The target is acyl carrier protein from Campylobacter, and the binder is an antibody Fv.

Target: MTRAEFTAWLKKLNLDKKGLSAMTGLSYNSINNWNGENKPFPSWIRSWFENYEMAQKYKALKEALGD
Starting antibody, heavy then light variable domain: VH: EVKLQQSGAELVKPGASVKLSCTASGFPIINYIIHWVKQRPGQGLEWIGRIRPKTGEIKYDPKFQGKATITVDMYSNIAYLRLTSLTSEDTAVYYCGRFLIETIRWLWGAGTTVTVSS VL: DIELTQSPSSVPVTLGESVSISCRSSTSLLLDNGITALYWFLQRPGQSPQLLIYYVSDLVSGVSDRFSGSGSGTDFTLRISRVEAGDFGVYYCLQTPTTVPTFGSGTKLEIK

Predicted complex (target, then binder):
Amino acid sequence: MTRAEFTAWLKKLNLDKKGLSAMTGLSYNSINNWNGENKPFPSWIRSWFENYEMAQKYKALKEALGD
Amino acid sequence: EVKLQQSGAELVKPGASVKLSCTASGFPIINYIIHWVKQRPGQGLEWIGRIRPKTGEIKYDPKFQGKATITVDMYSNIAYLRLTSLTSEDTAVYYCGRFLIETIRWLWGAGTTVTVSS
Amino acid sequence: DIELTQSPSSVPVTLGESVSISCRSSTSLLLDNGITALYWFLQRPGQSPQLLIYYVSDLVSGVSDRFSGSGSGTDFTLRISRVEAGDFGVYYCLQTPTTVPTFGSGTKLEIK
Repeated sequence: MTRAEFTAWLKKLNLDKKGLSAMTGLSYNSINNWNGENKPFPSWIRSWFENYEMAQKYKALKEALGD
Repeated sequence: EVKLQQSGAELVKPGASVKLSCTASGFPIINYIIHWVKQRPGQGLEWIGRIRPKTGEIKYDPKFQGKATITVDMYSNIAYLRLTSLTSEDTAVYYCGRFLIETIRWLWGAGTTVTVSS
Repeated sequence: DIELTQSPSSVPVTLGESVSISCRSSTSLLLDNGITALYWFLQRPGQSPQLLIYYVSDLVSGVSDRFSGSGSGTDFTLRISRVEAGDFGVYYCLQTPTTVPTFGSGTKLEIK
């Protein structure tokens, strides 16, 4: 996970670091310090983004069309 | 297994009204949005409206406001589409449909043909 | 109220060719949650409409990967590579962000 990749995920999901902090329970300062170099992104962050996207799509389909 | 069974063809006169039925089998209709779609002969699809039975929320395309009324009877498991003040432009096949979230597919009824003839 | 305009209205295609179908929305289909609520359907002669693609580019399970979707905002494209006999029919885009779904005007894919 690179800094550019992380930023692209946040933009794609219409999230900011404050929202990510609220959902994950991680401090804003910890999230803000991730840089992909001496402060690497967590190994799980890509999977978290992918699962979040899937959940948002499922929820949106269900709300709009399903129930 | 799950099905939407629609009522039979209707031949009606201009100015009359008709009530079409869509019976749900294999699932409780209260839990799902029921959609209604119109297709005139040789023409494209038009979304009429939808009902969310759990909340009673009904939404119509503006073109069908005053033309169409969607209702549901949760005890009989039937959704209805009532069309009023019929004209030749109402001659079409009317489909009811439900979205299958688990497979991301549509379940459609076979359609009810309404023919408005003088 | 959202209008979806498709182009072309019909396109004759030879088997094995590739084709692109356009859908233009009168307003952006991007939702506040980052989802763009644009879908593609195929209606084969005498059949009910079949969902092919949801959310611009997500292929429905079991639909051939010869189909692909792209676009953003107001401009969207469905591409069909190596057209097969089962691909002929009318293609519709559909939107859901507002009060009711709205179908596009339709594009008929027919044998050249």

Every structure and every verdict on binding here is computed, and nothing has been measured. Numbering is sequential along each chain; H: and L: mark the antibody's heavy and light chains, and residues without a prefix belong to the target.

The first step is a swap of R to K at position H:50, in CDR-H2. In the template, H:R50 uses its side chain to hydrogen-bond the backbone of A64. The H:R50K variant's affinity probably stays level with the template's. H:K50 makes the same hydrogen bond, and since both side chains are long and positively charged, that likely explains the tie. The template stays as it was.

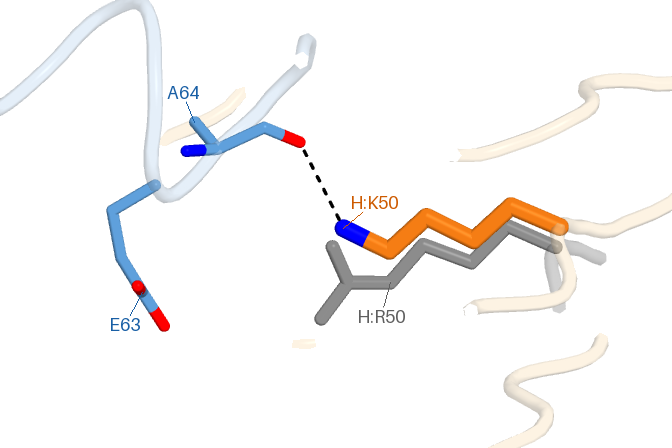
Close-up of H:R50K beside E63 and A64, with the old side chain in gray, the new one in orange and the target's residues in blue. These views use one predicted model apiece and draw its polar contacts as dashes; the description keeps to bonds found in a majority of the models.

Next comes N to M at position L:33, in CDR-L1. L:N33 sits at the edge of the interface, grazing L13, N14, Q56 and A60. The L:N33M mutant should bind the target just as the template does. L:M33 makes only glancing contact too, with K12, L13 and Q56, so trading a polar side chain for a greasy one probably matters little where so little is touched. L:N33 stays.

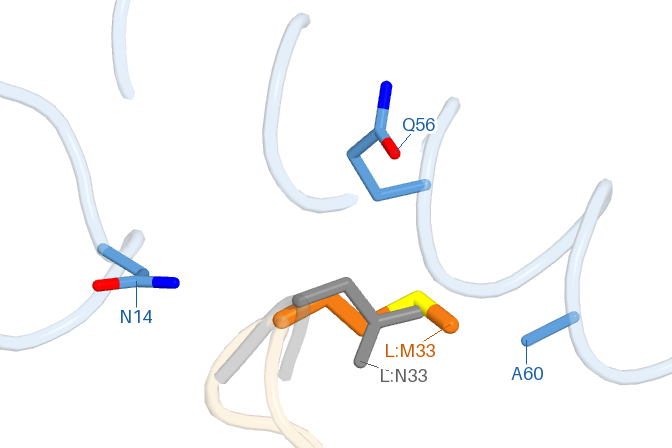
Close-up of L:N33M, with N14, Q56 and A60 of the target.

The third step changes F to Y at position H:99, in CDR-H3. H:F99 lies against L61, L65 and G66, a largely greasy patch. Here's the takeaway for H:F99Y: binding is predicted to deteriorate badly. The model can no longer place H:Y99 with any confidence, so its contacts can't be read. The likely problem is the added hydroxyl, a polar group brought to a nonpolar surface. H:F99 is kept.

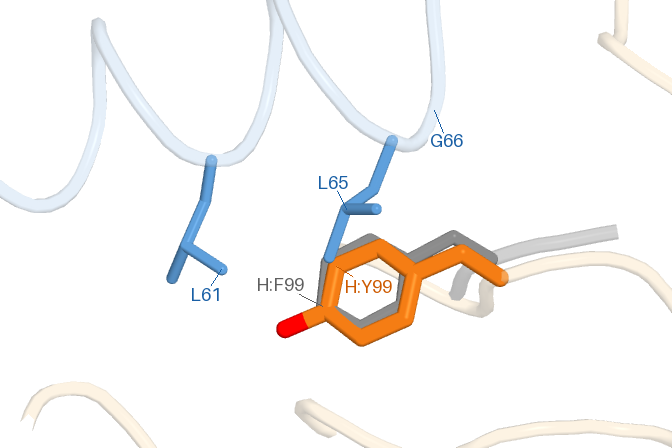
Close-up of H:F99Y, with L61, L65 and G66 of the target.

The swap now is P to R at position L:97, in CDR-L3. L:P97 has no lasting contact with the target. Think of L:P97R as a predicted upgrade to binding, and a clear one. Yet L:R97 doesn't settle on the target either, and some contacts disappear elsewhere: H:I33 loses its packing against L65 and its backbone hydrogen bond with G66, and H:R52 loses a hydrogen bond to the backbone of E63. The contacts don't explain the gain. L:R97 joins the template all the same.

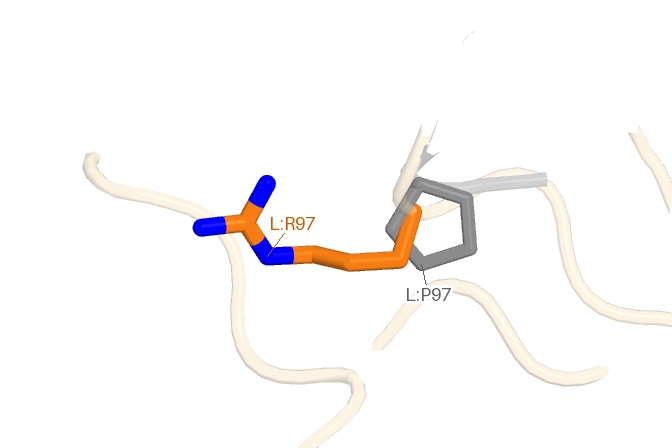
Close-up of L:P97R, where no target residue is close enough to be drawn.

Position H:99 comes up again, this time F to W. In the current template H:F99 rests against L61 and L65. The H:F99W variant's affinity probably sinks far below the template's. On paper the contacts look richer: H:W99 covers L61, L65 and G66, H:I101 reaches D67, and L:Y55 hydrogen-bonds the backbone of K57. Tryptophan is bulkier than phenylalanine, so the likeliest cause is size, a cost that a contact list doesn't show. H:F99 stays.

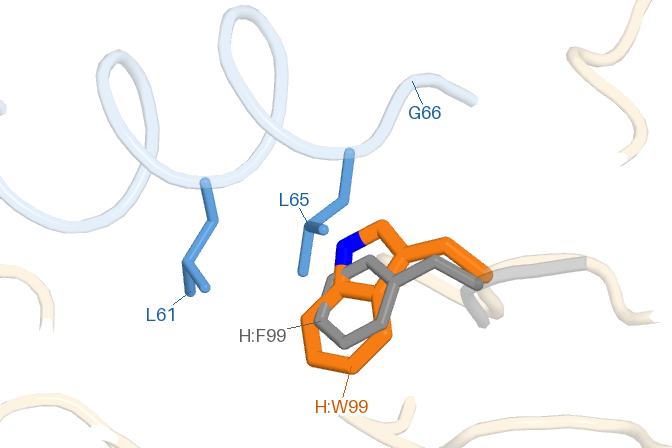
Close-up of H:F99W, with L61, L65 and G66 of the target.

The next step makes three swaps at once: Y to F at position H:32, in CDR-H1; I to D at position H:101, in CDR-H3; and I to Y at position L:35, in CDR-L1. Beforehand, H:Y32 just brushes D67, H:I101 nestles against Y58, L61 and K62, and L:I35 covers Q56 and K57. The triple mutant should bind the target far less avidly than the template. H:F32 only brushes G66. H:D101 keeps K62 and gains a backbone hydrogen bond to Y58, but gives up L61. L:Y35 actually adds contact, with A60 and the backbone of K57. Elsewhere, H:H35 loses its packing on L65 and L:D32 its backbone hydrogen bond to N14. Putting a charged acid where a greasy side chain met L61 is a plausible cause, but the three swaps can't be separated here. None is kept.

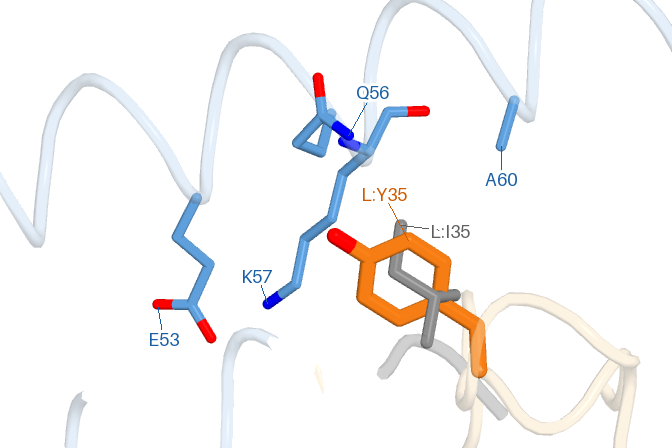
Close-up of L:I35Y, with E53, Q56, K57 and A60 of the target.

Now T to I at position L:96, in CDR-L3. L:T96 lightly touches A64 and L65. Here's the takeaway for L:T96I: binding is predicted to deteriorate, plainly though not drastically. L:I96 does press on L65, and L:Y55 gains a hydrogen bond to the backbone of K57, but H:H35 and L:Y39 both lose their hold on L65. Perhaps the bulkier isoleucine takes up room its neighbors were using. L:T96 stays.

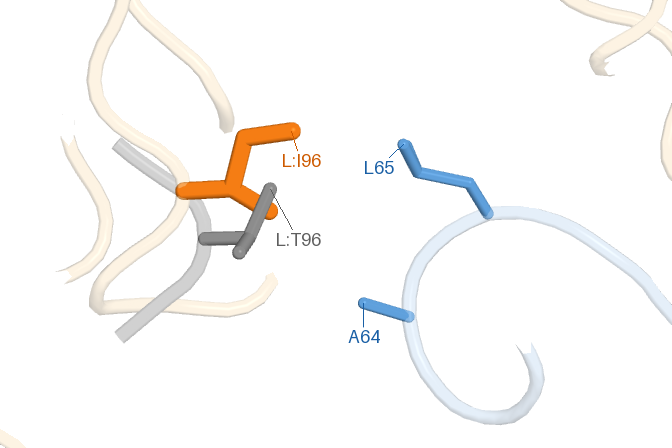
Close-up of L:T96I, with A64 and L65 of the target.

The following step is W to F at position H:106, in CDR-H3, where H:W106 lies against L65. Think of H:W106F as a neutral edit for predicted binding. H:F106 also lies against L65; a smaller aromatic ring seems to serve this leucine equally well. The template keeps H:W106.

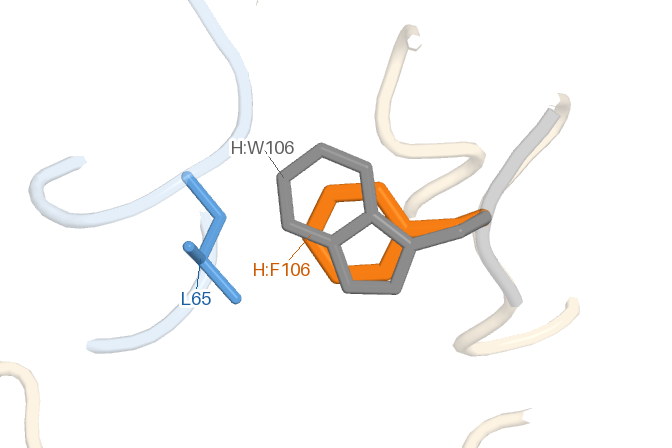
Close-up of H:W106F, with L65 of the target.

Three swaps arrive together next: Y to K at position H:32, W to F at position H:106, and P to Y at position L:101, in CDR-L3. Before them, H:Y32 just brushes D67, H:W106 covers L65, and L:P101 has no stable contact. The triple variant's affinity probably rises clearly above the template's. H:K32 now rests on D67 and hydrogen-bonds its backbone, L:Y101 rests on A64 and hydrogen-bonds its backbone, and H:F106 holds L65 as before. H:I33 also regains L65, while H:R50 and H:R52 each hydrogen-bond the backbone of E63. A lysine beside an acidic D67 makes sense on charge. H:W106F was level alone, so the gain more likely comes from the other two, though nothing here divides it between them. All three enter the template.

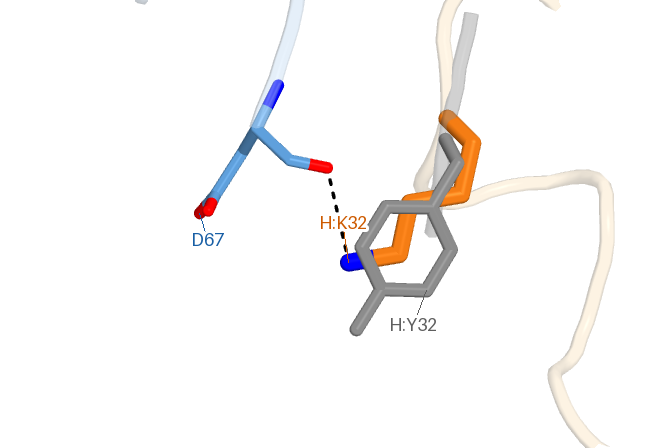
Close-up of H:Y32K, with D67 of the target.

Back at position L:33, the swap is N to F. L:N33 still only skims its surroundings: K12, L13, N14, Q56 and A60. The L:N33F mutant should bind the target just as the template does. L:F33 packs more firmly, against L13, N14 and Q56, but L:D32 loses its backbone hydrogen bond to N14. The gain and the loss may roughly cancel. L:N33 stays.

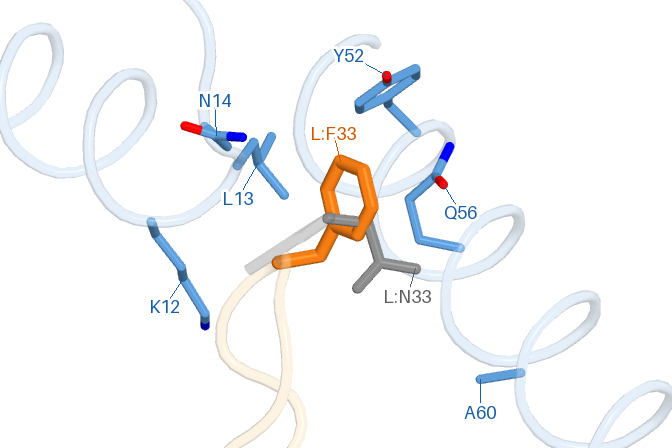
Close-up of L:N33F, with K12, L13, N14, Y52, Q56 and A60 of the target.

The next swap is Y to S at position L:55, in CDR-L2. L:Y55 is well engaged, covering K57, A60 and L61 and hydrogen-bonding the backbone of L61. Here's the takeaway for L:Y55S: binding is predicted to improve, and clearly. L:S55 keeps only K57. Around it, L:N33 gains a hydrogen bond to Q56 and L:T96 settles on A64, while H:R52 and H:R98 lose hydrogen bonds to the backbones of E63 and D67. Possibly the smaller serine lets its neighbors settle better, but the contacts alone wouldn't have foretold this. L:S55 is carried forward.

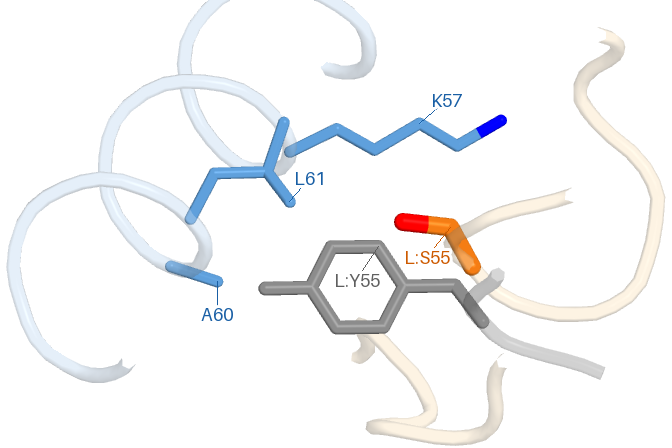
Close-up of L:Y55S, with K57, A60 and L61 of the target.

Another step combines K to Y at position H:32, S to Y at position L:55, and T to Q at position L:99, in CDR-L3. The first two restore the starting residues. H:K32 holds D67, L:S55 sits on K57, and L:T99 has no stable contact. Think of this trio as a predicted downgrade to binding, of plain size. H:Y32 only skims G66 and D67. L:Y55 recovers K57, A60 and L61, but L:N33 loses Q56, L:D58 its packing on K57, and L:T96 its place on A64. L:Q99 still touches nothing lasting. Losing the lysine's charge beside D67 may contribute, though the shares can't be told apart. The template is unchanged.

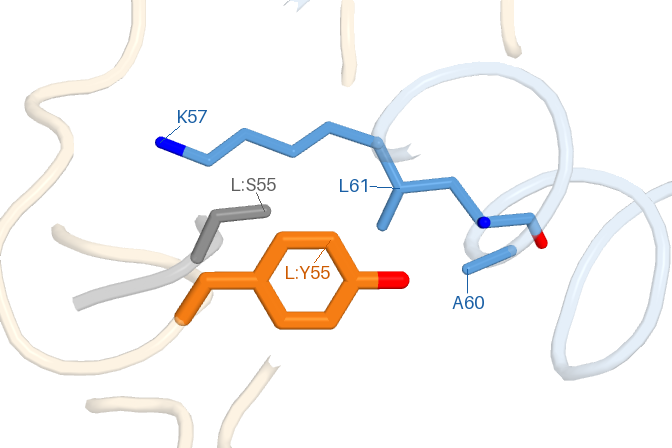
Close-up of L:S55Y, with K57, A60 and L61 of the target.

Three more swaps come as a set: I to N at position H:101, Y to W at position L:39, in CDR-L1, and Y to F at position L:101. H:I101 packs against Y58, L61, K62 and D67; L:Y39 against L61 and L65; L:Y101 sits on A64 and hydrogen-bonds its backbone. This variant's affinity probably sinks far below the template's. None of the three new side chains can be placed reliably. A polar asparagine in a greasy spot and a phenylalanine without tyrosine's hydroxyl are both reasonable suspects, but neither can be singled out. All three are dropped.

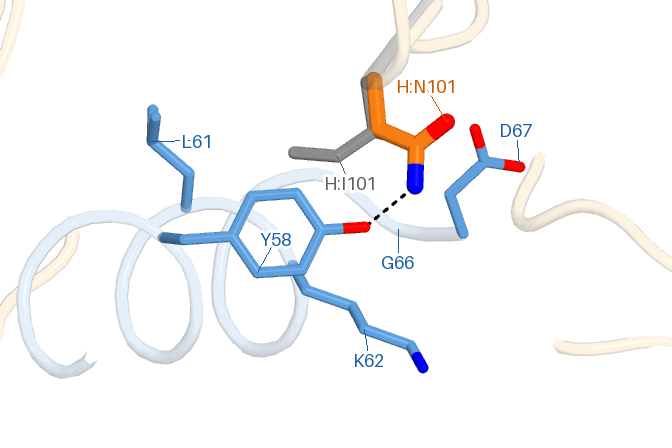
Close-up of H:I101N, with Y58, L61, K62, G66 and D67 of the target.

Position H:101 is then tested by itself, I to Q, with H:I101 still against Y58, L61, K62 and D67. The H:I101Q mutant should bind the target less avidly than the template, by a plain margin. H:Q101 keeps Y58 and K62 but loses L61 and D67, and H:K32 lets go of D67. H:R52 gains a salt bridge with D67 and H:F99 touches G66, evidently not enough to compensate. A polar side chain is probably a poor partner for L61. H:I101 stays.

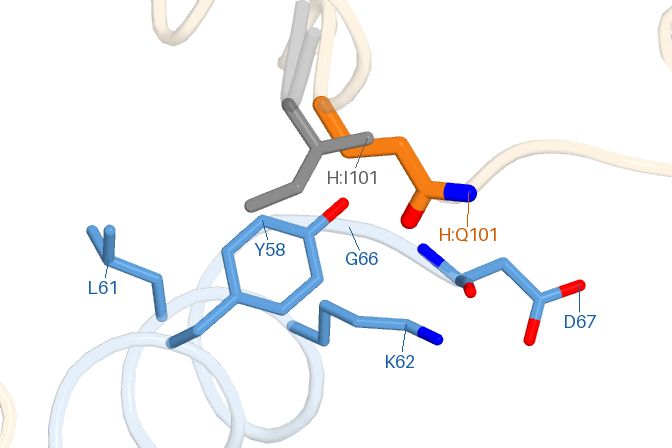
Close-up of H:I101Q, with Y58, L61, K62, G66 and D67 of the target.

The swap here is G to D at position L:34, in CDR-L1, where L:G34 skims K12, L13 and N14. Here's the takeaway for L:G34D: binding is predicted to deteriorate, again plainly. L:D34 gains packing on N14, so the contacts don't account for the loss. L:G34 stays.

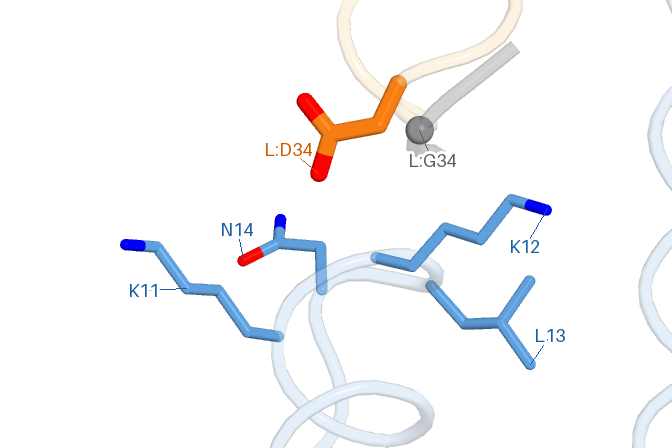
Close-up of L:G34D, with K11, K12, L13 and N14 of the target.

That closes the run, and the best design is the template set by L:Y55S. It carries H:Y32K, H:W106F, L:Y55S, L:P97R and L:P101Y, and is predicted to bind far better than the starting antibody.

Best design, heavy then light variable domain: VH: EVKLQQSGAELVKPGASVKLSCTASGFPIINKIIHWVKQRPGQGLEWIGRIRPKTGEIKYDPKFQGKATITVDMYSNIAYLRLTSLTSEDTAVYYCGRFLIETIRFLWGAGTTVTVSS VL: DIELTQSPSSVPVTLGESVSISCRSSTSLLLDNGITALYWFLQRPGQSPQLLIYSVSDLVSGVSDRFSGSGSGTDFTLRISRVEAGDFGVYYCLQTRTTVYTFGSGTKLEIK

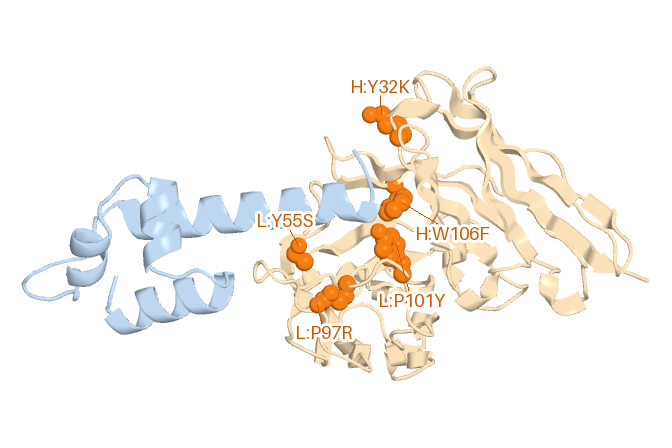
The whole final complex, with the target in pale blue, the binder in pale orange and the side chains that differ from the start as orange spheres.

What does this target want from a binder? The predictions favor a greasy center on L61 and L65. Phenylalanine suits H:99, where both tyrosine and tryptophan cost a great deal. Isoleucine suits H:101: glutamine alone hurts, and the sets containing aspartate or asparagine fare worse still. At H:106, either tryptophan or phenylalanine will do.

Around that center, polar and charged groups do the work. Arginine or lysine at H:50 reaches the backbone near A64. Lysine at H:32, facing D67, and tyrosine at L:101, on A64, look favorable, though they were only tested alongside other swaps. L:D58 forms a salt bridge with K57 and was never varied, so it's sensible to leave it alone.

On the light chain, the predictions favor restraint: serine over tyrosine at L:55, threonine over isoleucine at L:96, glycine over aspartate at L:34. L:33 tolerates asparagine, methionine or phenylalanine. Arginine at L:97 helps for reasons the contacts don't reveal. Above all, avoid polar side chains against L61, and don't assume that more contact means better binding: H:F99W gained contact and lost badly, while L:Y55S gave contact up and came out ahead.